Mutating a nanobody against the lipoprotein carrier LolA

A tyrosine on a strand of LolA, the outer membrane lipoprotein carrier protein of Pseudomonadota, offers a binder both an aromatic ring and a hydroxyl group. The site around it includes valines, a threonine, an aspartate and a proline-glutamine loop, and the binder is a 121-residue nanobody (VHH). All structures and binding outcomes here are computed by a model, and none is measured in an experiment.

Target sequence: MDPCFRGGDGKDRLGVRRNLFALLFCATVATAAAPPPAGPDLARVERYLNDIRSLKAEFIQVAPDGVVTEGKVTMERPGKLRFEYQPGVPILVVADGATLTFVDYDVKQVTRWPISETPLGILVAKTINLTKALTVTTRHGEDGLLRVVVVDPKKTDQGYITLIFEDPPLTLRAWEVTDPQGYVTRVTLVNPVTNTDVPDKLFTFNDPRTLPFKKIGPR

Starting nanobody: QVQLQESGGGLVQAGGSLRLSCAASGRIFNIGPMGWYRQAPGKERELVATIFTTGLEVYADSVRGRFTIARDNAKNTVYLQMNSLNPEDTAVYYCNANVRPRGETKAENYWGQGTQVTVSS

The two are predicted to dock like this:
Amino acid sequence: MDPCFRGGDGKDRLGVRRNLFALLFCATVATAAAPPPAGPDLARVERYLNDIRSLKAEFIQVAPDGVVTEGKVTMERPGKLRFEYQPGVPILVVADGATLTFVDYDVKQVTRWPISETPLGILVAKTINLTKALTVTTRHGEDGLLRVVVVDPKKTDQGYITLIFEDPPLTLRAWEVTDPQGYVTRVTLVNPVTNTDVPDKLFTFNDPRTLPFKKIGPR
Amino acid sequence: QVQLQESGGGLVQAGGSLRLSCAASGRIFNIGPMGWYRQAPGKERELVATIFTTGLEVYADSVRGRFTIARDNAKNTVYLQMNSLNPEDTAVYYCNANVRPRGETKAENYWGQGTQVTVSS
């Protein structure tokens, strides 16, 4: 049974967002001041992330409007990642070590950014340093998850990323990318596998503008 | 077409307080992060505090616990309450906001002209 084929789940985009906003507002009012980041939590997270050289997983993505998509994610430090979406979504996101490329095969568009100028860049940095040049806040939520908010103070106009861990044992479960307008995209990892060999060929893409029409697609 | 106007700077004795305000005006579609940077003579401009539309507040380590940032979205205004000021806080303070102007498809960073804060010992 293909989960992406159940895509007509009828999300109430505005209602879901308004309900989540109300919950966030109540939680904010209830807390007078967050405790300072715990040094042991930050050090544990930094070590954990640096111990992951590669990661492969299925993912579930929830967009700000509530639309759910699925796919496969592969990451390898430094700077390599691939988001491959479910059949019917003509999008590929791939980074080759320096450049993040967004490919839309439906309209044959290719857009590029330096990977270091995206919130995802921290996950694939050569060495992950959470204390140098970044502002990091850790917090344990009522759901029992450890949230690590990572902000680049020189790039606040690009938004920020929140890393979400199960603990104990410390295990990366998900992340949320918050754009400058406050819209949140959540990615949840399913069946992650770390530190396997990953072929470099995986971090390439077929340019839809140079291929025969019958070969247009993420592969 | 979009302007940021700071106010509230001045001269204050060590241990004192000041409150900075910055209002965004003009043809605004929406505003993302708003914040404060400062620059002392001979130094690079540095972040003091930023507040995101989500309510997330970010502070430089040197001001954490002494400064508080807040925003009023209805007035497109950001505030910086500065308590327990010391001479090292002496700088020009600049308002910064990520603003999408009406009729534009992209947001850009806008800066105020700066307001001087001087803390005497």
């Amino acid at each position: 049974m293909d989960p992406c084929f159940r895509g007509g789940d009828g999300k109430d985009r505005l209602g879901v967002r308004r309900n989540l906003f109300a919950l966030l507002f109540c939680a904010t009012v209830a807390t007078a001041a967050a405790p300072p980041p715990a040094g042991p939590d930050l050090a544990r997270v930094e070590r954990y992330l640096n111990d992951i050289r590669s990661l492969k997983a299925e993912f579930i993505q929830v967009a700000p409007d509530g639309v759910v998509t699925e796919g496969k994610v592969t990451m390898e430090r430094p700077g390599k990642l691939r988001f491959e979406y479910q059949p019917g979504v003509p999008i590929l996101v791939v980074a080759d070590g320096a450049t993040l490329t967004f490919v839309d095969y439906d309209v044959k568009q290719v857009t590029r950014w330096p990977i270091s100028e995206t919130p995802l860049g921290i996950l694939v940095a050569k060495t992950i340093n959470l204390t140098k040049a970044l502002t990091v806040t850790t917090r344990h939520g009522e759901d029992g998850l450890l949230r690590v908010v990572v902000v680049d103070p020189k790039k606040t106009d690009q938004g920020y990323i929140t890393l979400i861990f199960e603990d104990p044992p410390l295990t990366l479960r998900a992340w949320e990318v918050t754009d400058p307008q406050g819209y949140v995209t959540r990615v949840t990892l399913v069946n992650p596998v770390t530190n396997t060999d990953v072929p470099d060929k995986l971090f390439t893409f077929n340019d839809p503008r140079t291929l025969p029409f019958k070969k247009i697609g993420p592969r | 077409q979009v302007q940021l106007q700071e106010s509230g700077g001045g001269l204050v004795q060590a241990g004192g307080s000041l409150r900075l305000s910055c209002a965004a005006s003009g043809r605004i579609f929406n505003i993302g992060p708003m914040g404060w940077y400062r620059q002392a003579p001979g130094k690079e401009r540095e972040l003091v505090a930023t507040i995101f539309t989500t309510g997330l507040e970010v502070y430089a380590d040197s001001v954490r616990g002494r400064f508080t940032i807040a925003r009023d979205n209805a007035k497109n205004t950001v505030y910086l309450q500065m308590n327990s000021l010391n001479p090292e806080d002496t700088a020009v303070y600049y308002c910064n906001a990520n603003v999408r102007p009406r009729g534009e498809t992209k947001a850009e960073n806008y800066w105020g002209q700066g307001t001087q804060v001087t803390v005497s010992s």

Residues are numbered sequentially along each chain, with no antibody numbering scheme. The tyrosine is the target's Y160, and at the start it meets the binder's CDR2. Each step mutates the baseline, meaning the best design so far, and is compared with it.

Step 1. N109D changes a CDR3 asparagine that rests against the target's D157 and hydrogen bonds to it. For N109D, predicted binding is about steady, and the baseline stays. The new aspartate puts a like charge near D157, and the binder's T53 and T54 lose some contacts with the target's Q181 and G182. These changes look unfavorable, so the contacts do not explain the tolerance.

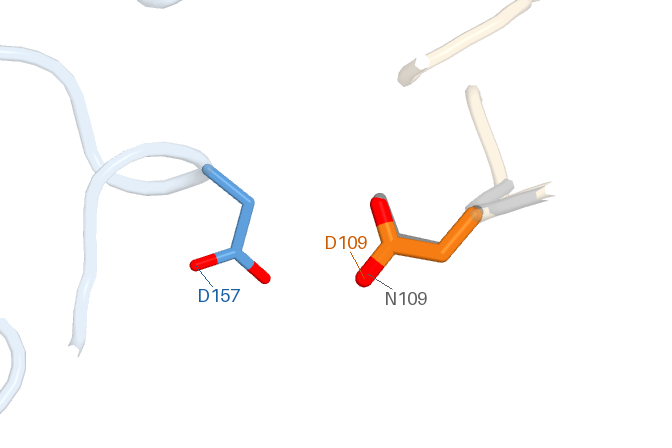
N109D beside the target's D157, with the old side chain in gray, the new one in orange and the target in blue. Dashes in these pictures mark polar contacts in a single prediction; only those that persist from model to model count as bonds in the text.

Step 2. L56F replaces a CDR2 leucine that lies against the target's Y160. In the prediction, the mutation seems to hurt binding badly, and it is dropped. The model cannot place this variant reliably. A rigid ring may be too bulky for the space that leucine fills.

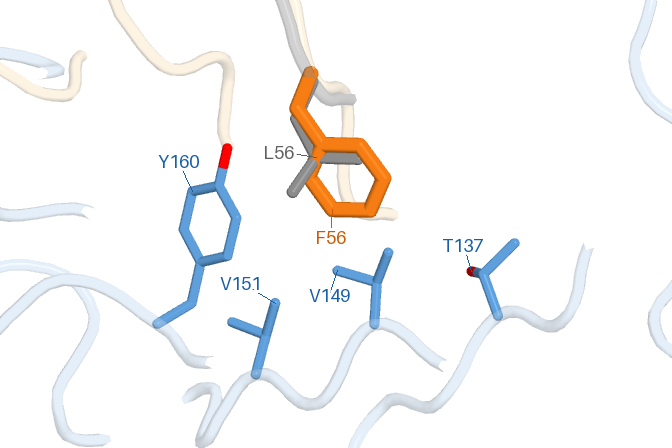
L56F, laid onto the earlier design's pose, with the target's T137, V149, V151 and Y160.

Step 3. T50R swaps a small CDR2 threonine, which touches the target's T156, for a long, positively charged side chain. In its presence, modelled binding appears diminished, so T50 stays. No dependable pose emerges. Although the target's acidic D157 is nearby, arginine probably needs more room than this position offers.

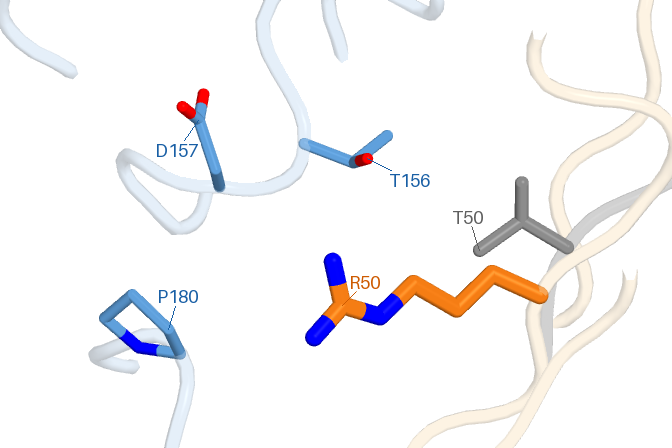
T50R with the target's T156, D157 and P180.

Step 4. F52L+N98S alters two loops. F52 in CDR2 contacts the target's V151, T156 and Y160, while N98 in CDR3 contacts its D157. The pair is predicted to render the binder far less potent than the baseline and is discarded. The binding geometry becomes uncertain. Both replacements are smaller and may leave gaps, but their effects cannot be separated.

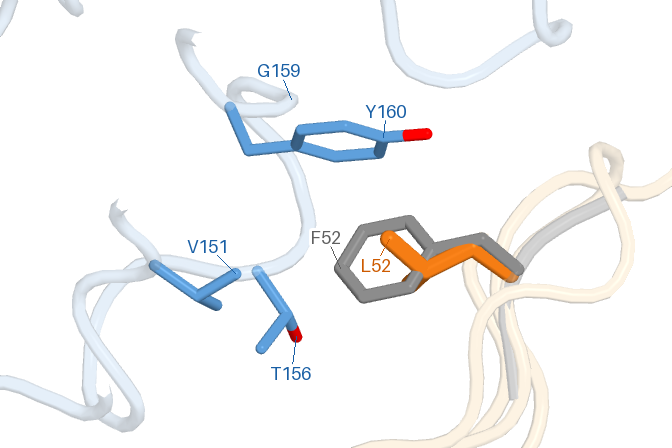
F52L, laid onto the earlier design's pose, with the target's V151, T156, G159 and Y160.

Step 5. T54V changes a CDR2 threonine that hydrogen bonds to the target's Y160 and sits against its G182. With T54V, the binder likely ranks far below the baseline in predicted binding, and threonine stays. The model settles on no convincing arrangement. Valine has nearly the shape of threonine, with a methyl in place of the hydroxyl, which points to the lost hydrogen bond as the cause.

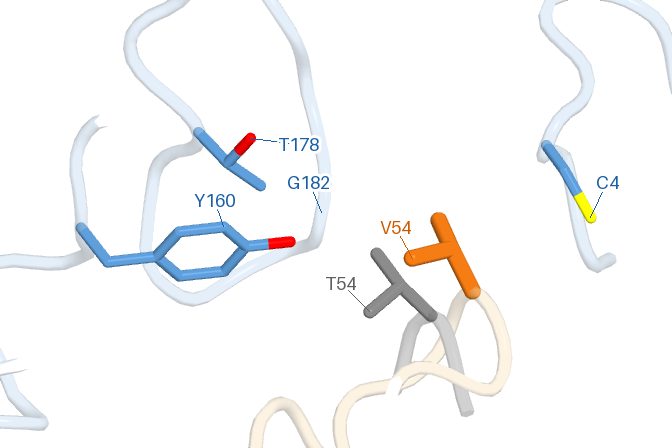
T54V with the target's C4, Y160, T178 and G182.

Step 6. T54M replaces the same partner of the target's Y160 with a longer, flexible side chain. Under T54M, the interface is expected to become much weaker, and the baseline is unchanged. The pose is again unresolved. Two differently shaped nonpolar residues fare alike, supporting the inference that this position needs its hydroxyl.

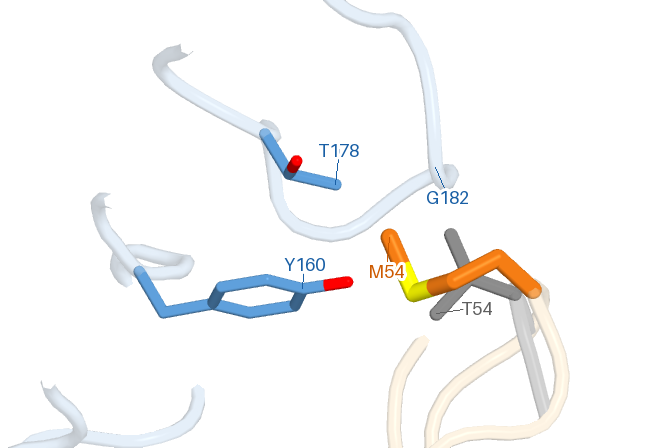
T54M, laid onto the earlier design's pose, with the target's Y160, T178 and G182.

Step 7. F52Y adds a hydroxyl to the CDR2 ring that contacts the target's V151, T156 and Y160. For F52Y, predicted binding is higher, and this variant becomes the baseline. The binder shifts, and Y52 leaves V151, stays against T156 and Y160, and hydrogen bonds to the backbone of T156. The likely benefit is a directional anchor added to an aromatic contact.

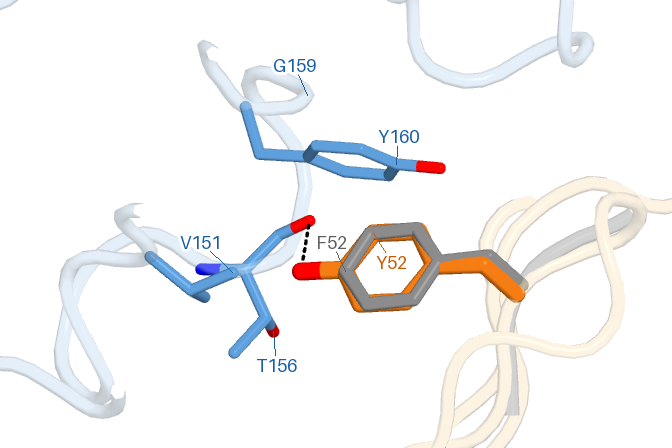
F52Y with the target's V151, T156, G159 and Y160.

Step 8. P33N+A107G changes a CDR1 proline resting on the target's P180 and a CDR3 alanine that grazes its Q181. In the model, the pair seems to help binding greatly, and both mutations are carried forward. The pose moves, and the backbone of N33 hydrogen bonds to the backbone of P180, while G107 has no lasting target contact. The binder's N30 now meets Q181, and its N98 touches P180 and hydrogen bonds to Q181. Proline lacks a backbone NH, so replacing it plausibly permits the new backbone bond, though neither mutation is tested alone.

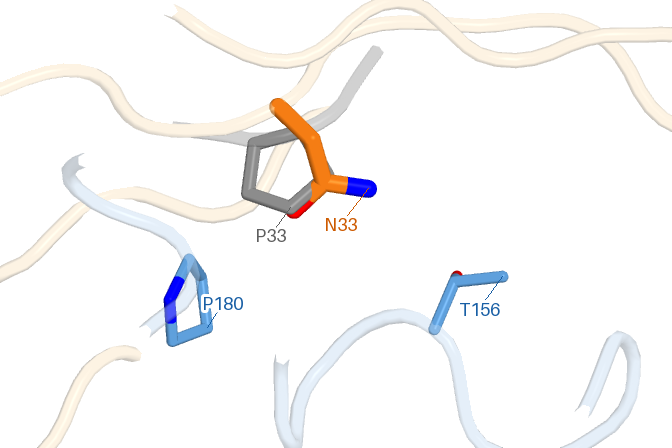
P33N with the target's T156 and P180.

Step 9. I31F enlarges a CDR1 residue that only brushes the target's Q181. In the presence of I31F, computed binding appears diminished, and isoleucine is kept. The ring makes no more contact than isoleucine does, and the binder's L56 loses its contact with the target's V149. The extra bulk may disturb how the loops sit.

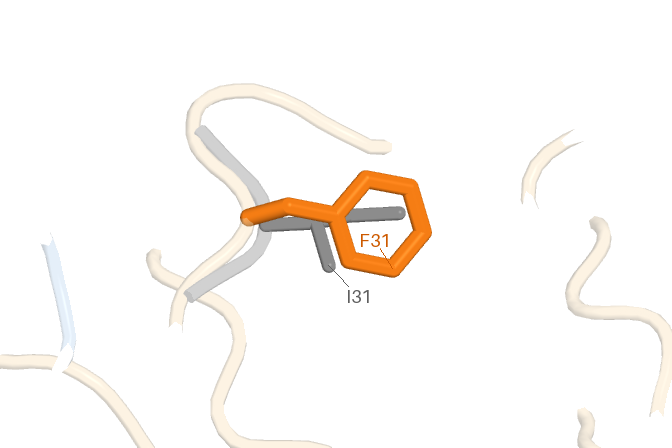
I31F, with no target residue close enough to be drawn.

Step 10. R100G removes a CDR3 side chain that forms a salt bridge with the target's D179 and leans on its Q181. By prediction, it may render the binder less potent than the baseline, so R100 remains. Glycine scarcely reaches Q181, and the binder repositions. Its T105 gains contact with the target's Y183, but its N30 no longer packs against Q181 and its N109 releases the target's D157. The lost charge pair and a looser loop could both contribute.

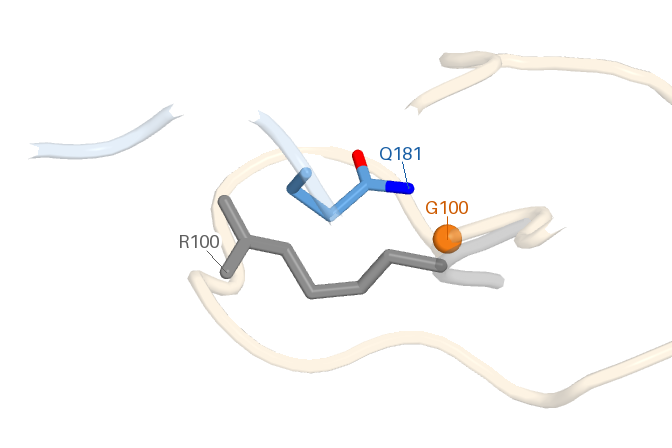
R100G with the target's Q181.

Step 11. N30W+N98I replaces two asparagines with hydrophobic residues. N30 in CDR1 touches the target's Q181 and makes a backbone hydrogen bond to it, while N98 in CDR3 bonds to Q181 and touches P180. With this pair, the binder likely ranks far below the baseline in modelled binding, and neither mutation is kept. In an altered pose, W30 lies against Q181 and I98 against the target's D157. Both hydrogen bonds are gone, suggesting that Q181 prefers polar partners, although each mutation's share is unknown.

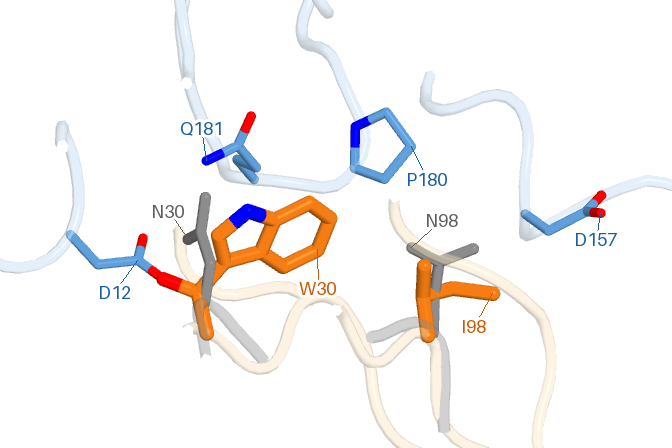
N30W+N98I with the target's D12, D157, P180 and Q181.

Step 12. N109Q lengthens by one carbon the CDR3 amide that touches and hydrogen bonds to the target's D157. Under N109Q, the interface is predicted to become stronger, and the mutation joins the baseline. Q109 touches D157 without the hydrogen bond, and the pose adjusts around the target's Q181. There the binder's N30 trades packing for a hydrogen bond, N98 gains packing and T53 loses its bond to the backbone. The gain may come from this resettling. As step 1 also suggests, the bond to D157 seems dispensable.

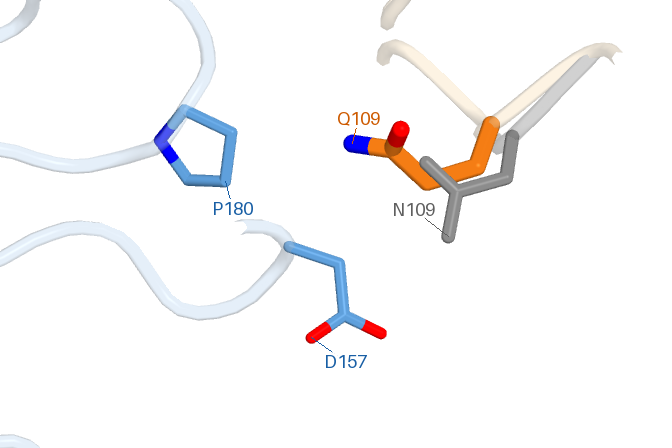
N109Q with the target's D157 and P180.

Step 13. G55F puts a large ring on a CDR2 glycine in marginal contact with the target's G10. For G55F, predicted binding is much lower, and glycine stays. F55 finds no stable partner, while the binder's R100 gains a hydrogen bond to the target's Y183. The contacts do not account for the loss. Perhaps the loop needs a backbone shape that glycine adopts most easily.

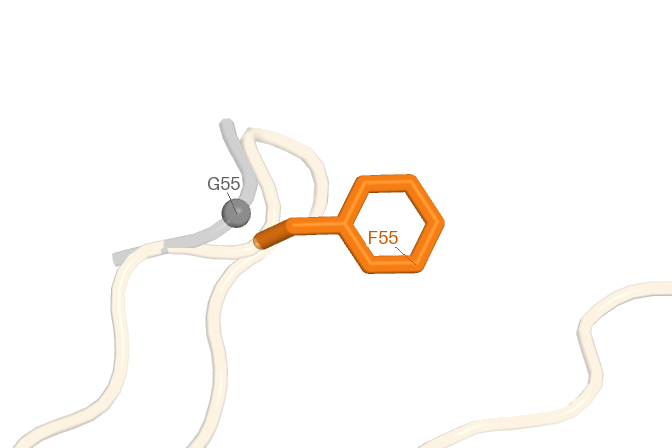
G55F, with no target residue near enough to be drawn.

Step 14. I51V trims a CDR2 residue that has no persistent contact with the target. The mutation seems not to matter for computed binding, and the baseline keeps I51. Valine makes no lasting contact either, so a conservative change here probably leaves the binding surface intact.

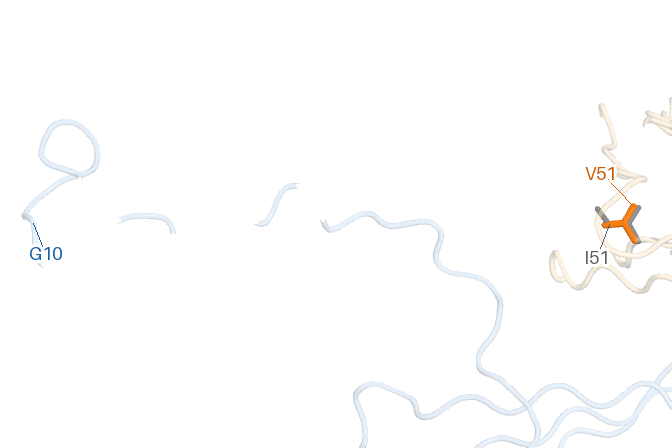
I51V with the target's G10.

Step 15. Y52F removes the hydroxyl from the CDR2 tyrosine, which now bonds to the backbone of the target's T156 and lies against its G159, Y160 and P180. In the presence of Y52F, predicted binding appears greatly diminished, and tyrosine is retained. Phenylalanine still touches G159 and Y160 but loses the hydrogen bond and the P180 contact. Together with step 7, this argues that the hydroxyl matters in both sequence backgrounds.

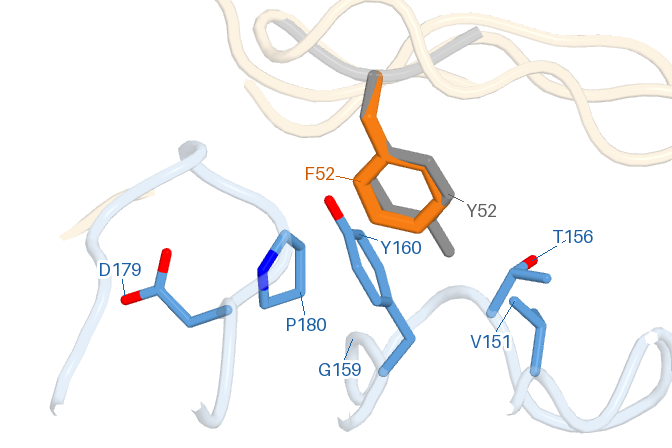
Y52F with the target's V151, T156, G159, Y160, D179 and P180.

The best design overall carries P33N+F52Y+A107G+N109Q. It is predicted to bind far better than the starting nanobody, and its interface is modelled with confidence.

Final nanobody: QVQLQESGGGLVQAGGSLRLSCAASGRIFNIGNMGWYRQAPGKERELVATIYTTGLEVYADSVRGRFTIARDNAKNTVYLQMNSLNPEDTAVYYCNANVRPRGETKGEQYWGQGTQVTVSS

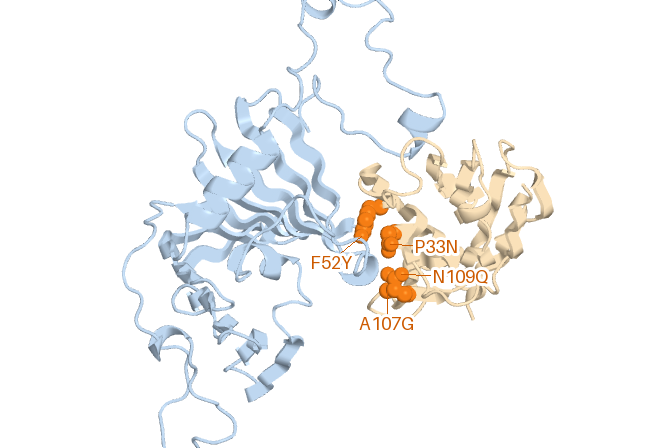
The whole final complex, with the target in pale blue, the binder in pale orange and the side chains that differ from the start as orange spheres.

Against this site, the predictions favor a closely fitting CDR2 with well-placed hydroxyls: tyrosine at binder position 52 for the backbone of the target's T156, and threonine at 54 for its Y160. Around them, the binder's L47, T50, L56 and V58 supply modestly sized side chains that cover the target's P153, T156, V149, Y160 and V151.

Along the target's D179, P180 and Q181, the predictions favor polar partners. These are arginine at binder position 100 and, on the evidence of paired mutations only, asparagines at 30 and 98 and N33 together with G107. Beside the target's D157, glutamine at 109 is preferred to asparagine or aspartate. The changes to avoid are added bulk at binder positions 31, 50, 55 and 56, loss of the hydroxyl at 52 or 54, glycine at 100, and a hydrophobic pair at 30 and 98.